Editing a minibinder against a putative Melvirus endolysin

The target was a putative endolysin from Melvirus, and the sequence used may cover just one domain of it. The binder was a miniprotein of 78 residues. All structures and binding outcomes described here were computed, and none was measured.

Target sequence: MQIKYDYQELKSFIHELLDKISIASNRPGIYKSHVAEVLLMIAAHESKGTEYREQLGGGPAKGIFQIEPETHDSIWDNSDIIHEVAKSCGIRRNVDLLENDDVYSVFMARMYIAMDSNPCPKPPSYKNMAKYCKEYWNRTGKATWEKYNDDYMAYKRGDI

Starting binder: KKEKFKATQQEFSDYLKSLEEKFGIAEPSYKQAKRPGYVKFEVREPANKKIHTFYAKRLDDDNTYEVEYIESDDDDDQ

This is the structural model for those sequences.
């Protein structure tokens, strides 16, 4: 039911899934290697990759990216592209999938970032990726960009 | 039948869309391919009981795919 991925497995899962969505929707911008790496960093920080899919402490956030149902609904209501992309991919809006459907969770996280007009930072800078995550994913949260970077590196090493 | 070809993302996406229009259904599979580095698409052709399977690998130019096309029978009773 809930699959545990190590760093290489989750990396492959995210990269291949975005590539497929990009092809299915005919939107090349959906898959770039550095965008997939940003999502991987978010998952490493938010859920230690795939360690948990419910919010620790009992809050409303769900899935490997810890997306709240209110954020999920806002994405569907306000994204310029989500309806067309979802149709091309055979994905239907369903908030109940956030917790345990990793395909749906990656799709939703990708659509959230697509609403941001600022481009994801290009390699090779993990520091710039972490600052992007803090600024555009966790703007009002308490985590620092250093924590995003540290969690990514810990996940890559197999420490988490 | 089995073929290999190269296509840009635009060409491959357009080709898949054209098959959807011709056969009435494209059914993209979001299950991870059992071949690392490849993405898989299946398009069923019910009228002729055929399955059109595509394994696509993204090439180093980040714009072109090497595609393996496999045509197979969609008949459980054969």
């Amino acid at each position: 039911m809930q699959i545990k991925y190590d760093y290489q497995e989750l990396k492959s899962f995210i990269h291949e899934l975005l590539d497929k969505i990009s092809i299915a929707s005919n939107r090349p911008g959906i898959y770039k290697s550095h965008v997939a790496e940003v999502l991987l960093m978010i998952a490493a920080h938010e859920s230690k990759g795939t360690e948990y899919r419910e919010q620790l402490g009992g809050g409303p956030a769900k899935g490997i990216f810890q997306i709240e149902p209110e954020t999920h609904d806002s994405i569907w209501d306000n994204s310029d592209i989500i309806h067309e992309v979802a149709k091309s991919c055979g994905i239907r809006r369903n908030v109940d999938l956030l917790e345990n459907d990793d395909v749906y969770s990656v799709f939703m996280a990708r659509m959230y970032i697509a609403m941001d007009s600022n481009p994801c930072p290009k390699p090779p800078s993990y520091k710039n990726m972490a600052k992007y995550c803090k600024e555009y994913w966790n703007r009002t949260g308490k985590a620092t960009w250093e924590k995003y970077n540290d969690d990514y590196m810990a996940y890559k090493r197999g420490d988490i | 039948k089995k073929e290999k070809f190269k296509a840009t993302q635009q060409e491959f996406s357009d080709y898949l869309k054209s098959l959807e229009e011709k056969f009435g259904i494209a059914e993209p599979s979001y299950k991870q391919a059992k071949r690392p580095g490849y993405v898989k698409f299946e398009v069923r052709e019910p009228a002729n009981k055929k399955i059109h399977t595509f394994y696509a690998k993204r090439l180093d130019d980040d714009n072109t795919y090497e595609v393996e096309y496999i045509e197979s029978d969609d008949d459980d009773d054969q």

The site on the target centered on a helical stretch bearing E16, D19, K20, S22 and I23, followed by N26, P28 and Y31, with a second patch around C89. The starting binder met it with its first helix, a loop and several strands. Each design was an edited copy of the template, meaning the best binder so far, and was compared with it.

The first design combined F12Y, Y30S and R58I and was predicted to bind far worse, so the starting binder remained the template. No reliable complex emerged. Before the edits, helix residue F12 lay against target I23, loop residue Y30 touched target K20 and C89, and strand residue R58 formed a salt bridge with target D19. Adding a hydroxyl, removing a ring and removing a charge could each have contributed.

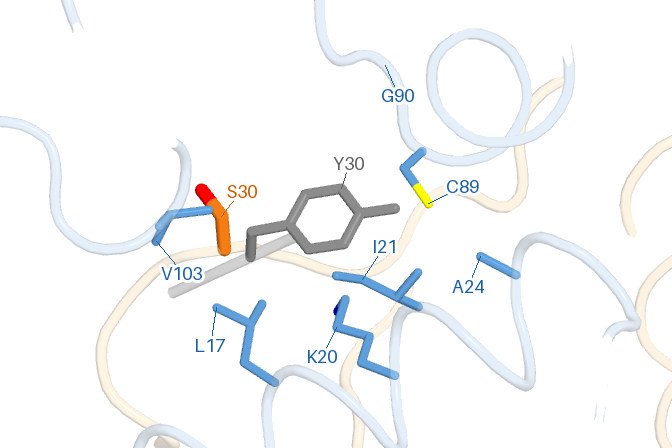
Y30S overlaid on the earlier pose near target K20 and C89, with the old side chain gray, the new one orange and target residues blue. Throughout, dashed lines are the polar contacts of just the one model drawn; a bond that most other predictions lack is treated as absent in the text.

With V43I, in the second strand, predicted affinity rose, and this design became the template. Neither valine nor isoleucine made steady contact with the target, so the contacts did not explain the gain. The extra carbon may have improved packing within the binder.

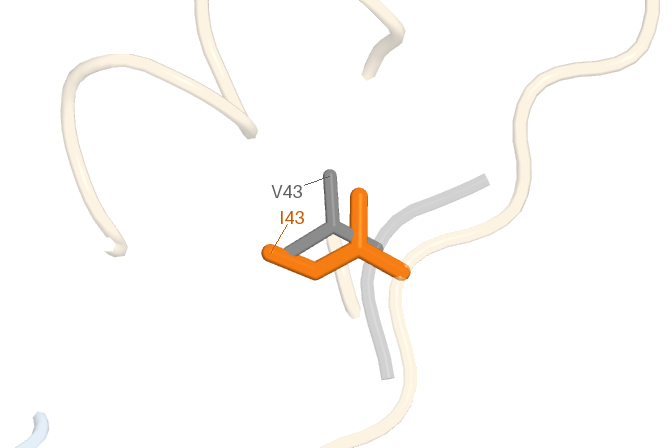
V43I, with no target residue close enough to be drawn.

The loop edit Y30M was computed to be favorable and was carried forward. In the template's model, tyrosine lay against target L17 and V103 and hydrogen-bonded to the backbone of target C89. Methionine gave up that bond but nestled among target K20, C89, I91 and V103. Nearby, binder E27 gained a salt bridge with target R92, and the backbone of binder K31 gained a hydrogen bond to target K20. A flexible, nonpolar chain probably suited this largely hydrophobic hollow better than a rigid ring.

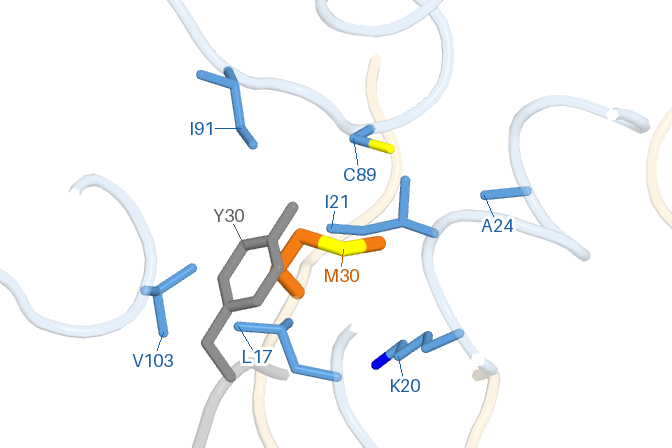
Y30M among target L17, K20, C89, I91 and V103.

Q9W, L16Y and Y65N together came out far behind in the prediction and were dropped. The binder could not be placed with confidence. In the first helix, Q9 had hydrogen-bonded to target S22 and touched target I23 and P28, while L16 had only grazed target I23. Strand residue Y65 had hydrogen-bonded to target D19 and covered both it and target I23. Two larger side chains and one smaller one thus arrived around the same isoleucine, and their effects could not be separated.

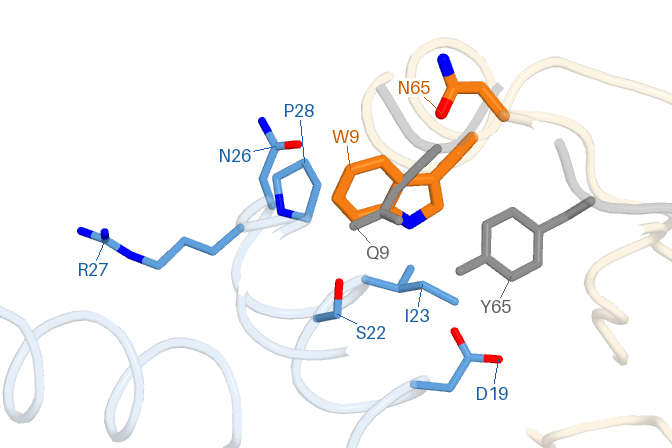
Q9W and Y65N overlaid on the earlier pose beside target D19, S22, I23 and P28.

Y65F was predicted to be harmless but no improvement, leaving the template unchanged. Phenylalanine lost the hydrogen bond to target D19 while keeping the ring against target D19 and I23. Since the two side chains differ only by a hydroxyl, that bond appeared to contribute little on balance.

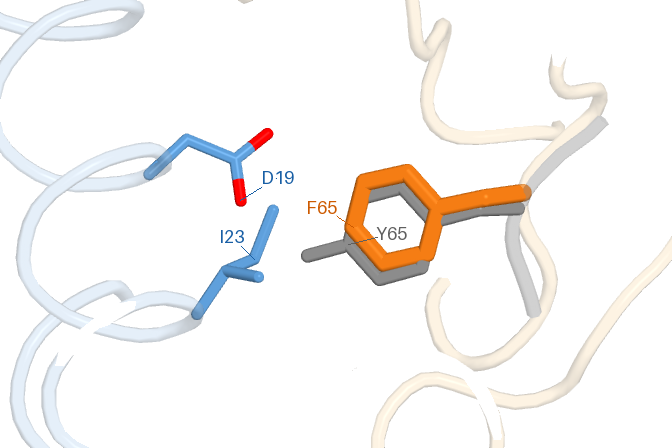
Y65F beside target D19 and I23.

Predicted affinity stayed about level with P28D, which was not adopted. The binder's loop proline had rested on target C89, whereas aspartate merely brushed target K20. The proline's contact seemed dispensable, and the new negative charge formed no steady salt bridge with the lysine.

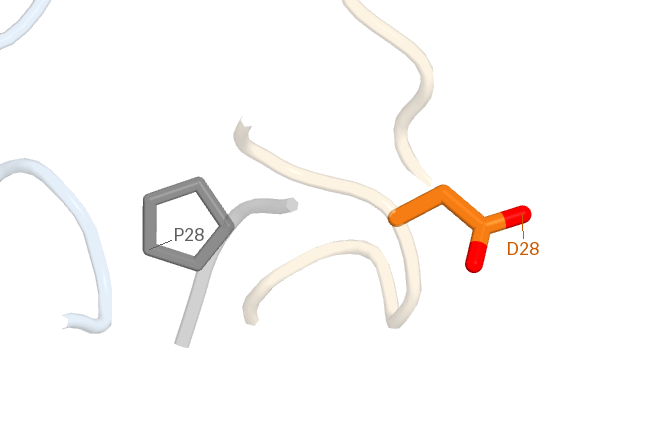
P28D with the old binder overlaid on the new pose and no target residue close enough to be drawn.

The design carrying M30F was predicted to bind worse, and methionine stayed. Phenylalanine kept the contacts with target K20, C89 and V103, added target L17 and I21, and lost target I91. Both aromatic residues had now trailed methionine here, suggesting that fitting the hollow's shape mattered more than supplying a large hydrophobic surface.

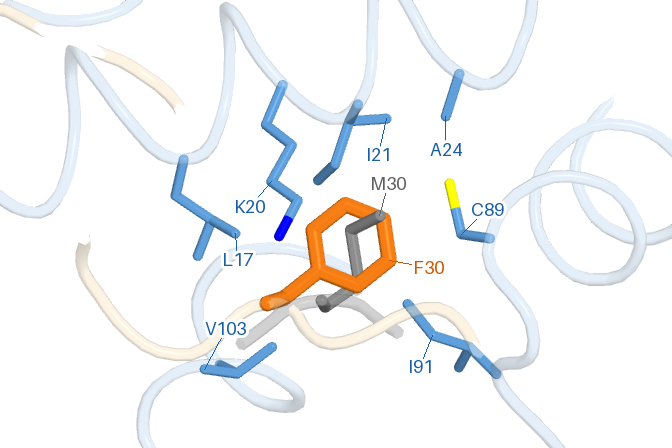
M30F among target L17, K20, I21, C89, I91 and V103.

E27H, K31A, V39L and N48T jointly came out ahead in the prediction, and all four entered the template. In the loop, H27 traded the salt bridge with target R92 for packing against target C89 and G90. A31 kept the hydrogen bond to target K20, which ran through the binder's backbone and needed no long side chain. On the second strand, L39 reached target D19 as well as the target E16 and K20 that valine had touched. Loop position 48 had no steady contact in either form.

The surrounding contacts shifted too. Binder M30 gained a backbone hydrogen bond to target K20 and contact with target I21. Binder S29 and K40 lost their backbone bonds to that lysine, and binder P28 left target C89. No single edit could be credited.

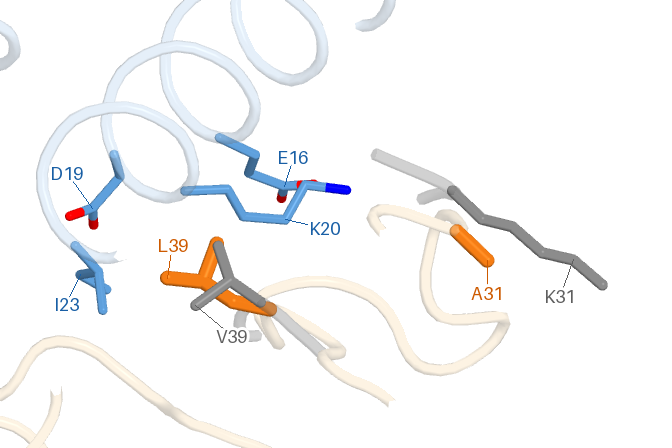
V39L and K31A near target E16, D19, K20 and I23.

The combination of F12Y, S13D, L16G and K40M was computed to be strongly unfavorable and was discarded, with no dependable binding position found. Binder F12 had packed against target I23, and S13 had hydrogen-bonded to that residue's backbone while touching target N26. Binder L16 and K40 had only skimmed target I23 and K20, respectively. Aspartate ordinarily cannot donate a hydrogen bond as serine does, and glycine tends to destabilize helices, so several causes were plausible.

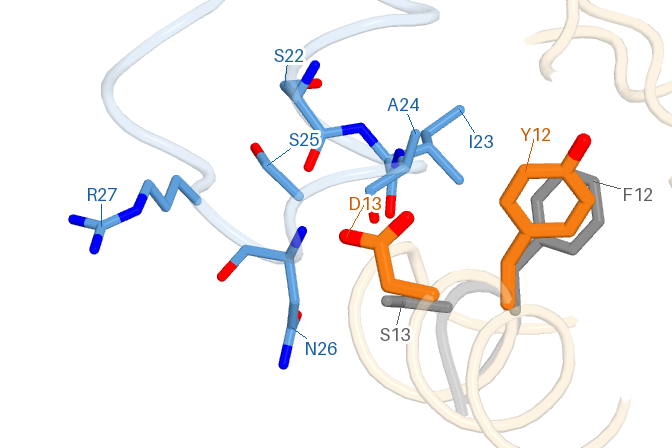
S13D and F12Y overlaid on the earlier pose near target I23, A24 and N26.

Q9L, F12I and D14E, all in the first helix, were predicted to be helpful as a set and were kept. L9 lost glutamine's hydrogen bond to target S22 but packed against target S22, I23 and P28, and newly against target N26. I12 maintained the contact with target I23, while position 14 made no steady contact before or after. Binder Q10 lost a hydrogen bond to target N26, and A31 lost its backbone bond to target K20. Snugger nonpolar packing may have outweighed these losses, although glutamate also favors a helix more than aspartate does.

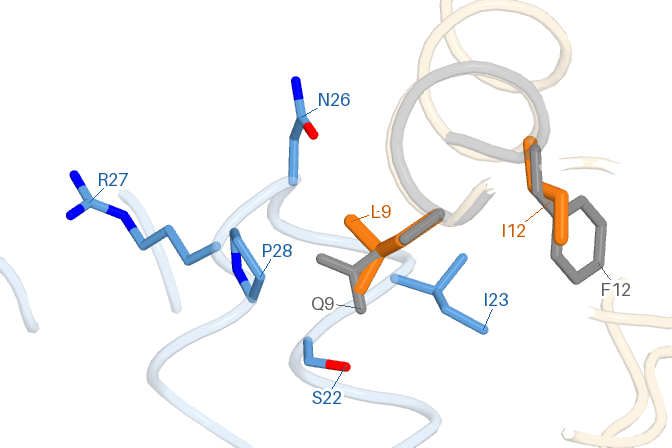
Q9L and F12I beside target S22, I23, N26 and P28.

Predicted affinity fell sharply with L16I, and the template kept leucine. That helix residue had made only glancing contact with target I23, and isoleucine made no steady contact. Binder A31 and K40 even regained backbone hydrogen bonds to target K20, so the contacts did not account for so large a fall. Isoleucine branches closer to the backbone and may have disturbed how the helix sat in the binder's fold.

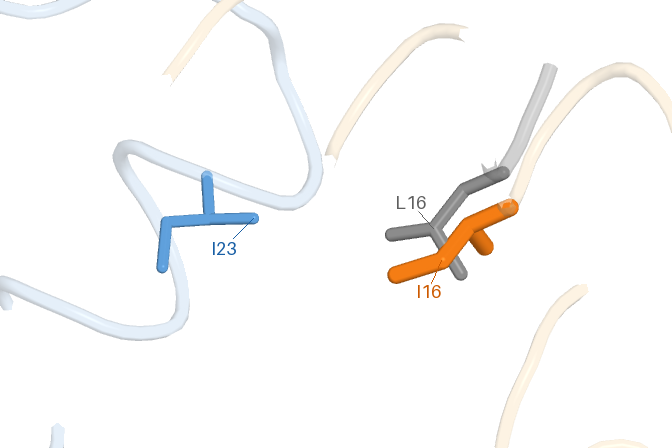
L16I near target I23.

L9W was predicted to be very harmful and was not retained. Leucine had fitted against target S22, I23, N26 and P28, but with tryptophan no trustworthy pose was obtained. The double ring was probably too bulky for this spot. Tryptophan here might also have been enough to explain the outcome of the earlier design containing Q9W.

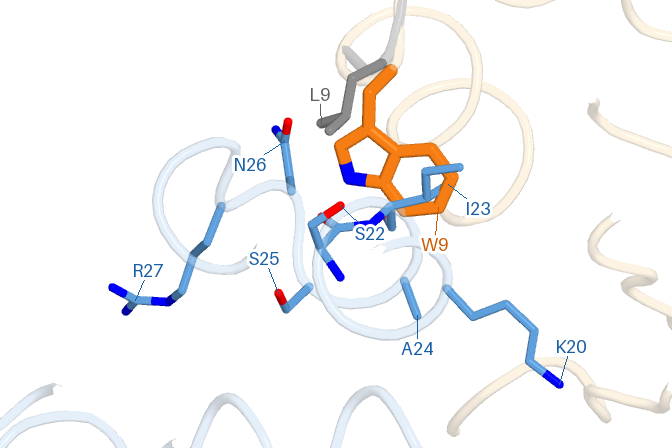
L9W overlaid on the earlier pose near target S22, I23 and N26.

A design with Q10H, K40E, R58Y and Y65K landed far behind in the prediction and was set aside, its placement uncertain. Binder Q10 and K40 had been marginal, just reaching target N26 and K20, respectively. R58, however, had paired with target D19 and leaned on target Y31, and Y65 had covered target D19 and I23. Removing both the salt bridge and the ring around that aspartate was a plausible cause, though neither change was isolated.

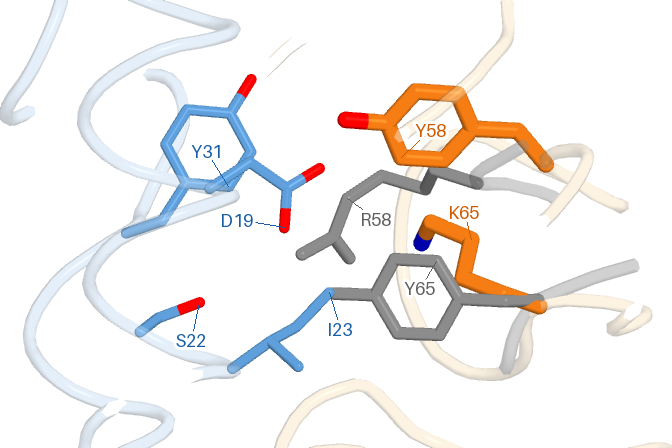
R58Y and Y65K overlaid on the earlier pose near target D19, I23 and Y31.

With S13H, A26L and N63L, the binder was predicted to bind much worse, and the template stood. The model settled on no convincing complex. Binder loop residues A26 and N63 had lightly touched target K87 and P28, respectively, whereas S13 had sat close enough to hydrogen-bond to the backbone of target I23. Histidine may have crowded that approach, but the two leucines could also have been responsible.

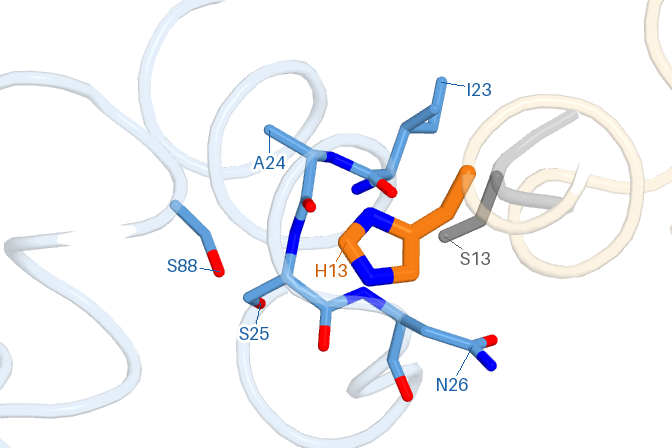
S13H overlaid on the earlier pose near target I23, A24 and N26.

K17Y, H27F, G37Y and K40Q sent predicted affinity steeply down and were not carried forward. Again the pose was unresolved. Binder H27 had lain against target S88, C89 and G90, while binder K17, G37 and K40 had been at the fringes of target A24, E16 and K20, respectively. The new rings may have crowded the edge of the interface, or the loop may have needed glycine's flexibility.

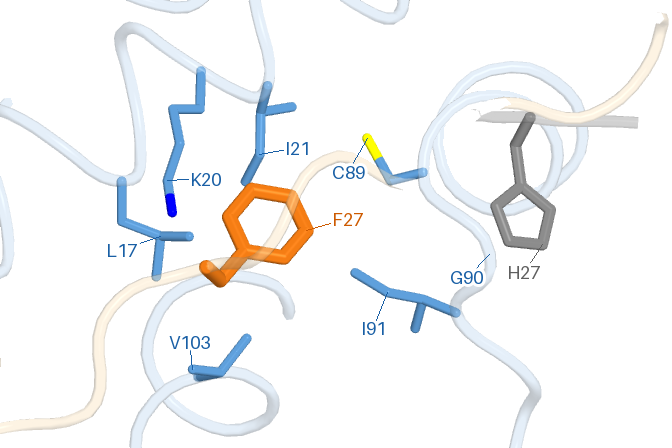
H27F overlaid on the earlier pose near target K20, C89, G90 and I91.

L9M, I12T, Q32A and L39Y were computed to be highly unfavorable together, so the template was unchanged. M9 kept leucine's contacts except target N26, T12 offered a more polar surface to target I23, and A32 lost a faint contact with target K20. Y39 added contact with target I23 and a hydrogen bond to target D19.

Elsewhere, binder L16 reached target A24, binder P28 returned to target C89, and S29 replaced M30 in bonding to target K20 through the backbone. Binder H27 came away from target C89 and G90. The new contacts evidently did not compensate, perhaps because packing on the first helix or the loop had become poorer.

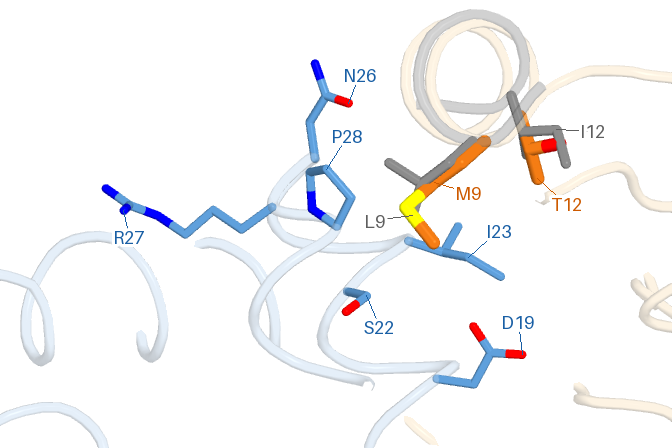
L9M and I12T beside target S22, I23, N26 and P28.

A31E was predicted to be helpful and joined the template. Alanine had been only loosely in touch with target K20, whereas E31 restored the backbone hydrogen bond to it. No salt bridge appeared, and lysine and alanine had both made this bond in earlier models. Glutamate may have steadied the loop or offered general attraction to the positive lysine.

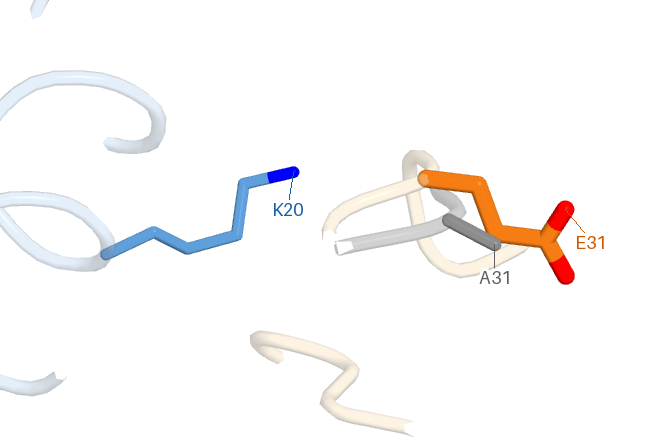
A31E beside target K20.

Q10N made little difference to predicted affinity and was not adopted. Both amide side chains only grazed target N26, so shortening this helix residue changed little locally. Binder E31 lost its backbone bond to target K20 without a clear penalty, a reason not to give that bond too much credit.

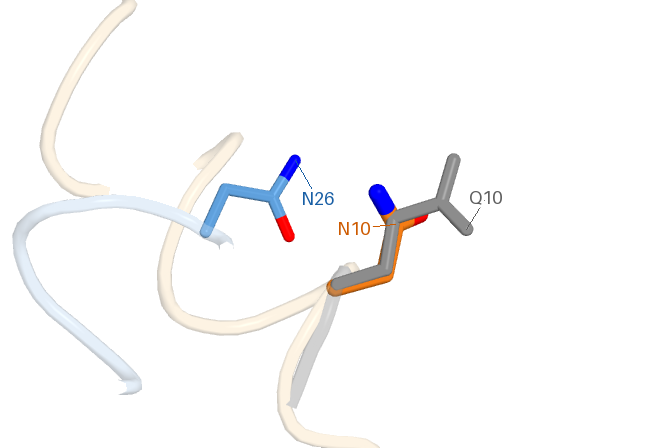
Q10N beside target N26.

The best design overall was the template produced by A31E. It was predicted to bind far better than the starting binder, with a confidently modelled interface. Relative to the start, it carried Q9L, F12I, D14E, E27H, Y30M, K31E, V39L, V43I and N48T.

Final binder: KKEKFKATLQEISEYLKSLEEKFGIAHPSMEQAKRPGYLKFEIREPATKKIHTFYAKRLDDDNTYEVEYIESDDDDDQ

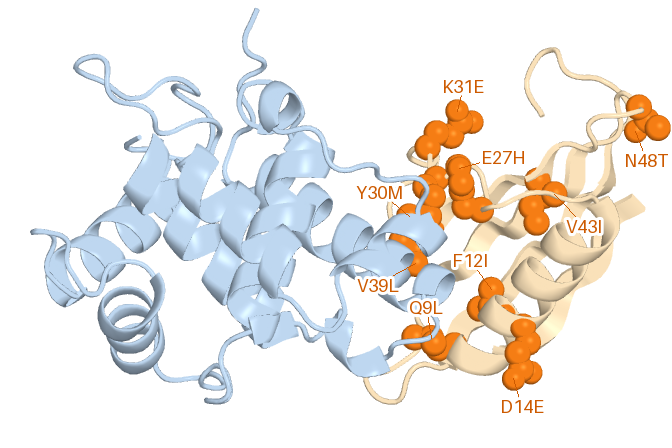
The whole final complex, with the target pale blue, the binder pale orange and side chains that differ from the start shown as orange spheres.

Taken together, the predictions favored moderate-sized nonpolar side chains around target I23 and K20. Binder L9 and I12 covered the first, L39 lay against the second, and the unedited F41 touched both. The hollow by target C89 favored flexible methionine at binder position 30, with H27 alongside and glutamate preferred over alanine at 31. The best design also kept small, polar S13 against the target backbone, positive R58 at target D19, and a ring at 65, where tyrosine and phenylalanine did about equally well. Isoleucine was favored at 43 despite making no steady contact.

The predictions argued against tryptophan at binder position 9, isoleucine in place of L16, and aromatic rings in place of M30. Replacing S13 or R58, putting tyrosine or threonine at 12, or removing the ring at 65 also looked risky, although those edits were seen only in combinations.